Client: The target is dephospho-CoA kinase from Bacillota, and the binder is a nanobody. How does the starting design sit on it?

Target sequence: MKTIGITGGVGAGKSLVLSLLKEMTNCEIIMADDVAKSMYFKGNKAFEDLIEFFGEEILNETKDAIDTSKLSKIIYNNPNKRILVNSIVHPLTKQEIIKKITEHKIKEDVDFCFVEAALLLEDHYDVFCDETWYIFASKETRRQRLRESRGYSDEKIDKIFEAQLSEEDFKNRTDHTIDNDTSIENIKGKLACLLNL

Starting design: EVKLVESGGGLVQPGGSLRLSCAASGFFIIDEDMGWYRQTPGKQRDLVADIDGYRDTDYGDSVKGRFTISRDNTKNTVYLQMNSLKPEDTAVYYCAADTILNADGFYWGQGTQVTVSS

Consultant: All structures and changes in binding here come from computation, not measurement. Numbering is sequential along each chain, with no antibody scheme.

In CDR1, F27 lies against the target's K37, and F28 against its Y40, T68, L71 and S72. The binder's D33, D50 and D56 pair with target lysines K156 and K159. CDR3 reaches the target's S15, D33, D34, L119 and R150, while framework residues 73 to 76 rest along its helix around T68 and K73.

Client: What does F27N/F28K do?

Consultant: Predicted affinity decreases sharply. Both CDR1 rings give way to polar side chains, which probably sacrifices their packing against the target's K37, Y40 and L71. The mutant has no reliable pose, and this pair alone cannot show which mutation matters.

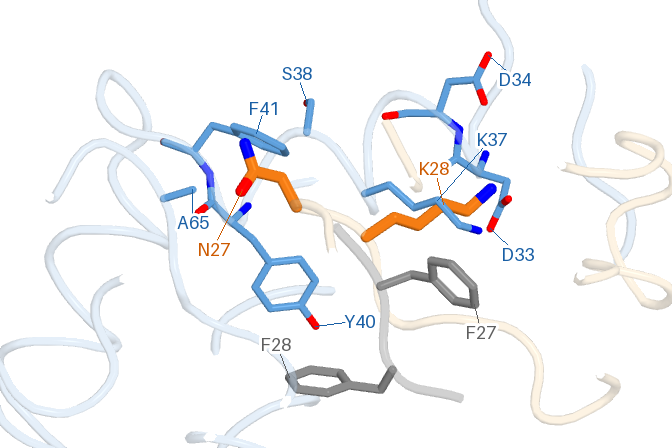
F27N/F28K laid onto the earlier pose near target D33, D34, K37, Y40 and F41, with old side chains gray, new ones orange and target residues blue. Throughout, dashed lines are the polar contacts of just the one model drawn; the text follows the consensus of the predictions, so the two can differ.

Client: And D98Q, in CDR3?

Consultant: It decreases predicted affinity. The aspartate forms a salt bridge with target R150 and a hydrogen bond with target Y152. Glutamine is neutral and longer, and may fit poorly there, but the model is too uncertain to show its contacts.

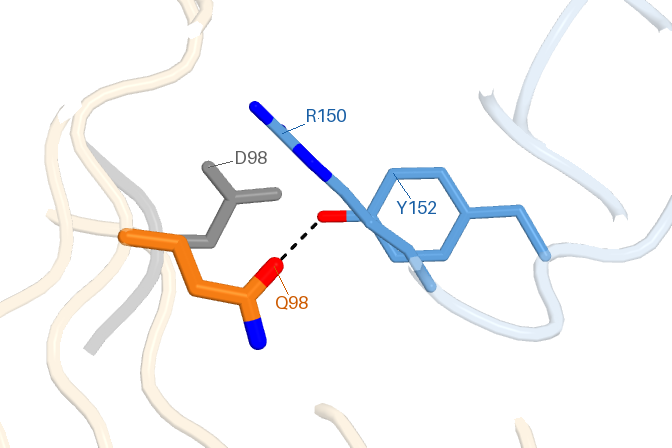
D98Q beside target R150 and Y152.

Client: What about F27D/D33L?

Consultant: There is a large decrease in predicted affinity. The mutations remove the ring lying against target K37 and the binder aspartate paired with target K156. Either could be costly, and no dependable pose emerges to tell them apart.

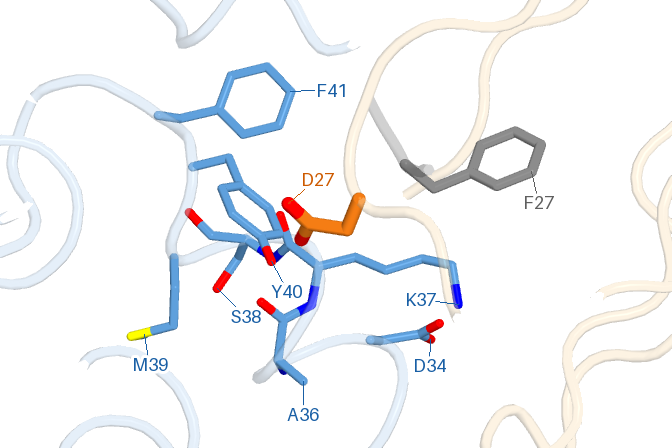
F27D laid onto the earlier pose near target D34, K37, Y40 and F41.

Client: How does F28K fare alone?

Consultant: Predicted affinity decreases steeply, so this mutation is enough to do serious harm without F27N. The mutant cannot be placed with confidence, but the patch around target Y40 and L71, where the phenylalanine sits, presumably makes a poor home for a charge.

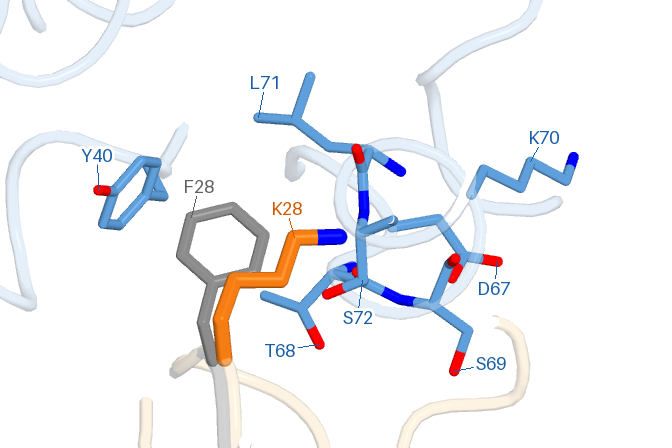
F28K laid onto the earlier pose near target Y40, T68, L71 and S72.

Client: What happens with D58N/D104L?

Consultant: The pair greatly decreases predicted affinity. In CDR2, D58 hydrogen bonds to the backbone and side chain of target S153; in CDR3, D104 bonds to target S15. Both charges go, and leucine's side chain cannot hydrogen bond. Without a trustworthy pose, the cause stays open. The starting design remains the best design so far.

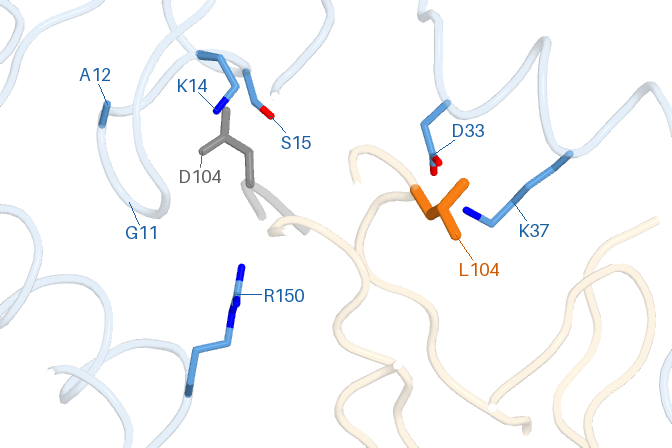
D104L laid onto the earlier pose near target G11, K14, S15 and R150.

Client: And F28L/L101H?

Consultant: Predicted affinity increases, and this becomes the best design so far. L28 keeps the packing against target T68, L71 and S72, though not Y40, so a smaller hydrophobic residue seems sufficient. In CDR3, H101 retains the leucine's contact with target L119 and adds target D33, a plausible neighbor for a polar ring. The binder's Y107 also gains a hydrogen bond to that aspartate, while F27 loses its backbone bond to target T68. Neither mutation can be credited alone.

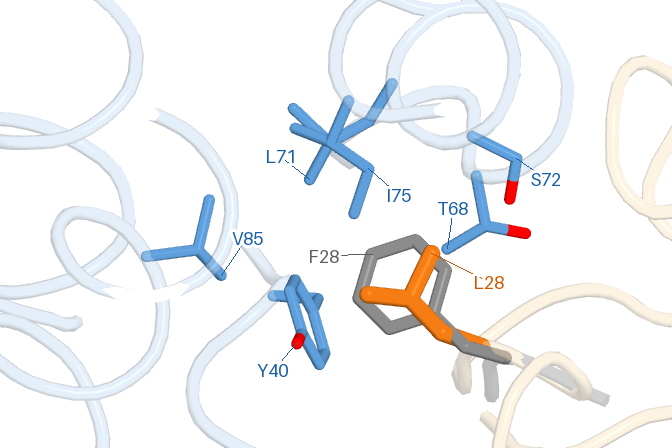
F28L among target Y40, T68, L71, S72, I75 and V85.

Client: On that background, what does D98S do?

Consultant: Predicted affinity is essentially unchanged, and D98 stays. Serine only grazes target R150, giving up the salt bridge and the bond to target Y152. Gains elsewhere, including a salt bridge from binder E32 to target K37, may compensate. The charge at 98 thus looks dispensable, and glutamine's trouble may be its length, although the backgrounds differ.

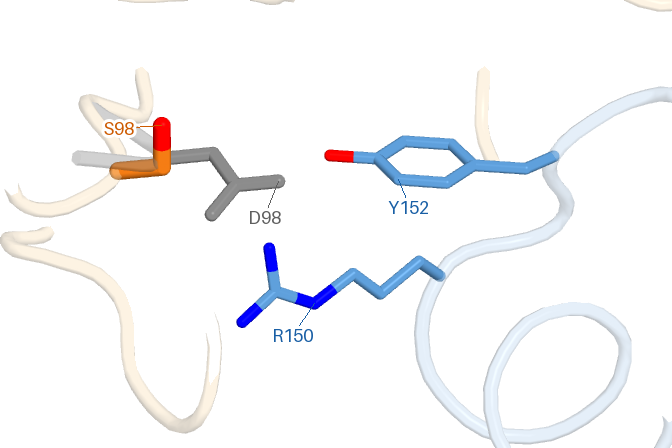
D98S beside target R150 and Y152.

Client: What about F106Y?

Consultant: Predicted affinity decreases markedly. F106, in CDR3, lies against target R150 and Y152. Tyrosine adds just a hydroxyl, which might be hard to accommodate there, but the mutant's placement is too doubtful to confirm that.

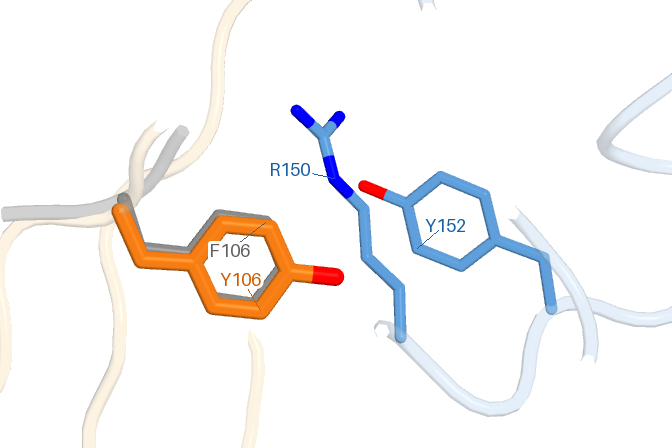
F106Y beside target R150 and Y152.

Client: And D58E/F106P?

Consultant: This brings a large decrease in predicted affinity. Glutamate lengthens the side chain that bonds to target S153, while proline replaces the aromatic ring beside target R150 and Y152. No reliable pose shows the new contacts, so the loss cannot be assigned to either mutation.

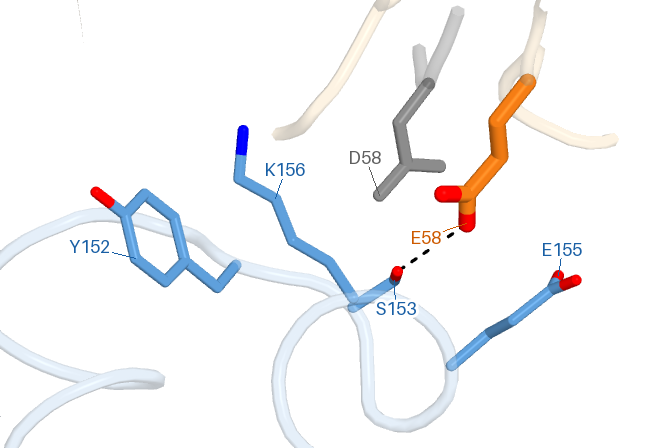
D58E near target Y152, S153, E155 and K156.

Client: How does G53T/D58Q compare?

Consultant: It increases predicted affinity, and both CDR2 mutations are kept. Q58 preserves the hydrogen bonds to target S153 and adds packing against target Y152 and K156, so a longer, neutral amide appears to suit the site. Position 53 makes no lasting target contact as glycine or threonine, but could still affect the loop's shape, leaving the credit unresolved. Elsewhere, binder E32 pairs with target K37 and F27 regains its bond to target T68, while H101 leaves target L119.

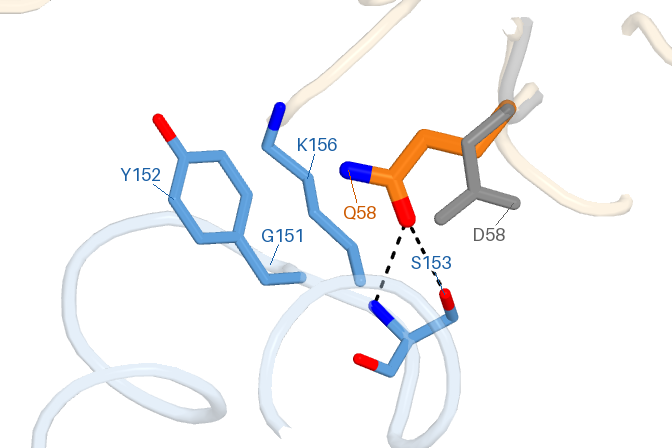
D58Q near target G151, Y152, S153 and K156.

Client: What does F27P do?

Consultant: Predicted affinity decreases sharply. F27 rests on target K37 and bonds through its backbone to target T68. Proline restricts the backbone and lacks an amide hydrogen, so it may distort CDR1. That is an inference, since the mutant has no settled pose.

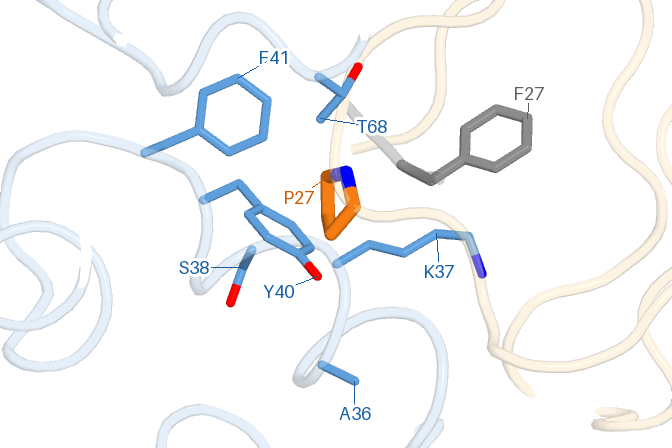
F27P laid onto the earlier pose near target K37, Y40, F41 and T68.

Client: And G105R?

Consultant: Predicted affinity increases, making this the best design so far. The CDR3 glycine hardly reaches target R150, whereas arginine forms a salt bridge with target D34. Bringing a positive charge to this acidic spot probably explains the gain. Its neighbors adjust too, with binder A103 settling against target D33 and binder D104 against target V10, although D104 loses a bond to the backbone of target K14.

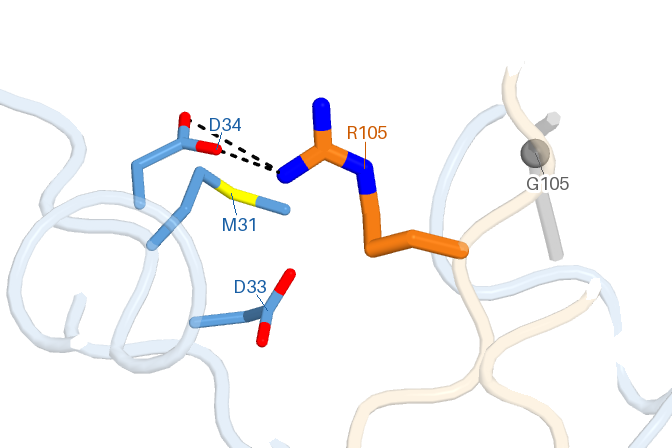
G105R near target M31, D33 and D34.

Client: What about D104V, next door?

Consultant: That decreases predicted affinity. In the best design so far, D104 forms salt bridges with target K14 and R150. Valine touches the target's K14, S15, M31 and E116, and makes a backbone hydrogen bond to S15, but cannot pair with a charge. Binder I100 also loses contact with target V10 and I160. The new packing apparently fails to repay these losses.

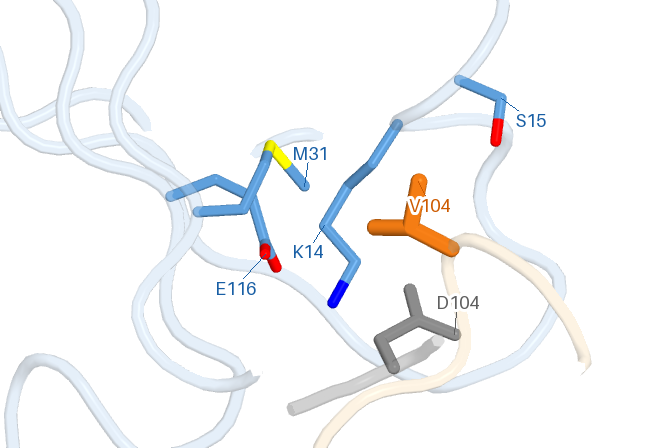
D104V, with the old binder laid onto the new pose, near target K14, S15, M31 and E116.

Client: How does I100F fare?

Consultant: Predicted affinity decreases greatly. This CDR3 isoleucine fits against target V10, R150 and I160; phenylalanine keeps V10 and I160 but loses R150. A flat, bulky ring may suit the space less well than a branched chain, though the contacts alone do not explain so large a drop.

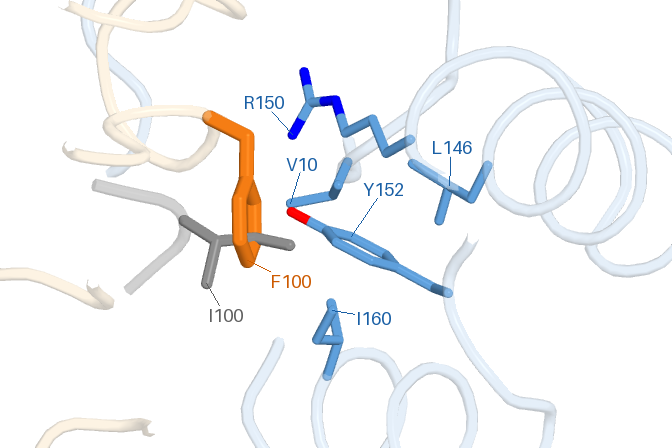
I100F among target V10, L146, R150, Y152 and I160.

Client: And F106P by itself?

Consultant: Predicted affinity increases, and proline joins the best design so far. It lies against target R150 as phenylalanine does, and may hold CDR3 in a favorable shape. Binder Y37 gains a hydrogen bond to that arginine, I100 trades target V10 for A163, and binder V2 reaches target F41, while D98 and A103 lose some packing. The poor result for D58E/F106P may therefore stem from the glutamate or from the different background.

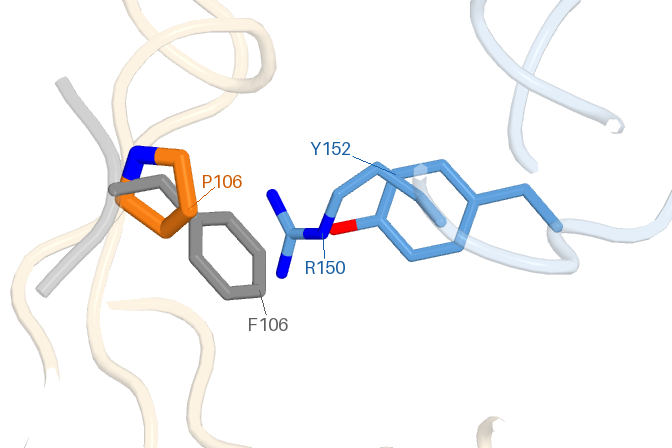
F106P beside target R150 and Y152.

Client: What happens with F27S/R105N?

Consultant: Predicted affinity holds about level, and neither mutation is kept. S27 maintains the contact with target K37 and the backbone bond to target T68, suggesting that a ring is optional there. N105 gives up arginine's salt bridges with target D33 and D34 and merely brushes target M31. Binder Y107 gains a hydrogen bond to target D34 and contact with target K37, so gains and losses may cancel.

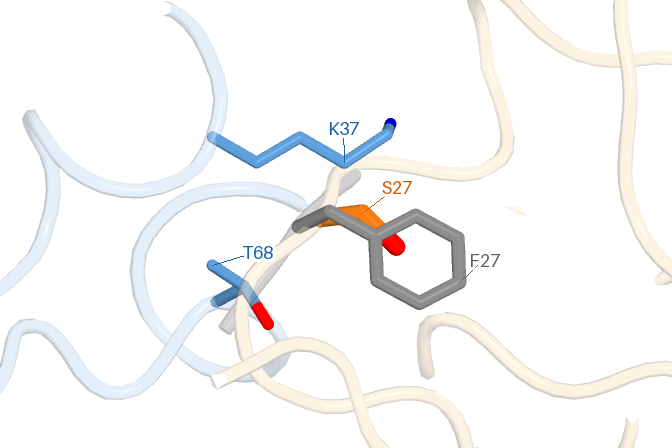
F27S beside target K37 and T68.

Client: And D52Q?

Consultant: It causes a steep decrease in predicted affinity. D52, in CDR2, forms a salt bridge with target K159, which glutamine scarcely contacts. This lysine-rich surface seems to need the negative charge at 52, in contrast to position 58, where glutamine can preserve the hydrogen bonds.

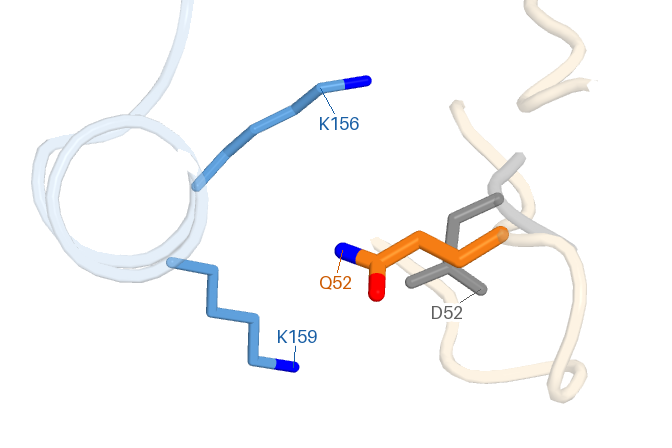
D52Q near target K156 and K159.

Client: What does I30V do?

Consultant: Predicted affinity stays about the same, so I30 remains. Both residues lie against target R82 from CDR1, and isoleucine's extra carbon seems to add little.

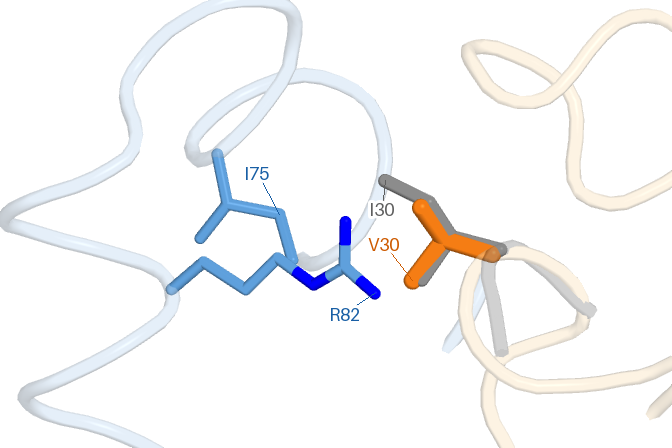
I30V near target I75 and R82.

Client: Which design ranks highest overall?

Consultant: The one carrying F28L/G53T/D58Q/L101H/G105R/F106P. Its predicted affinity is far above that of the start, and its interface is modelled with confidence.

Final design: EVKLVESGGGLVQPGGSLRLSCAASGFLIIDEDMGWYRQTPGKQRDLVADIDTYRDTQYGDSVKGRFTISRDNTKNTVYLQMNSLKPEDTAVYYCAADTIHNADRPYWGQGTQVTVSS

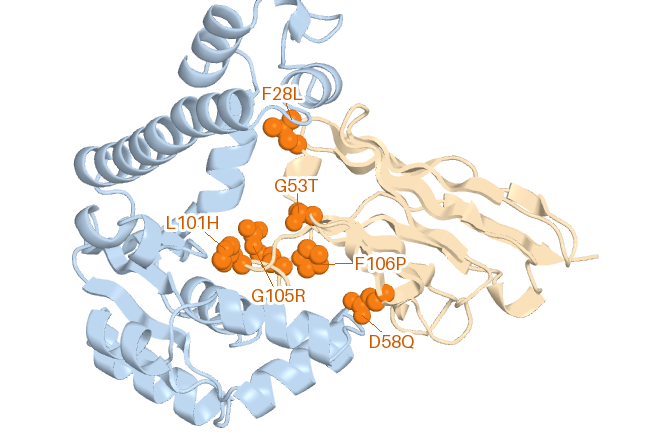
The whole final complex, with the target pale blue, the binder pale orange and side chains that differ from the start as orange spheres.

Client: So what does this target want from a binder?

Consultant: The predictions favor charges matched to each patch: aspartate at binder position 52 for target K159, aspartate at 104 for target K14, and arginine over glycine at 105 for target D33 and D34, though asparagine there is tolerated alongside F27S. Binder aspartates 33, 50 and 56 also pair with target lysines, but no mutant isolates their contribution.

For packing, they favor a hydrophobic residue such as leucine at 28 against target L71, isoleucine at 100 against target I160, and, in this CDR3, proline at 106 against target R150. Glutamine at 58, bonding to target S153, and histidine at 101, beside target L119, both belong to favorable pairs of mutations. Positions 30 and 98 accept the smaller valine and serine, respectively.

The predictions argue against lysine at 28, proline at 27, glutamine at 52 or 98, phenylalanine at 100, valine at 104 and tyrosine at 106.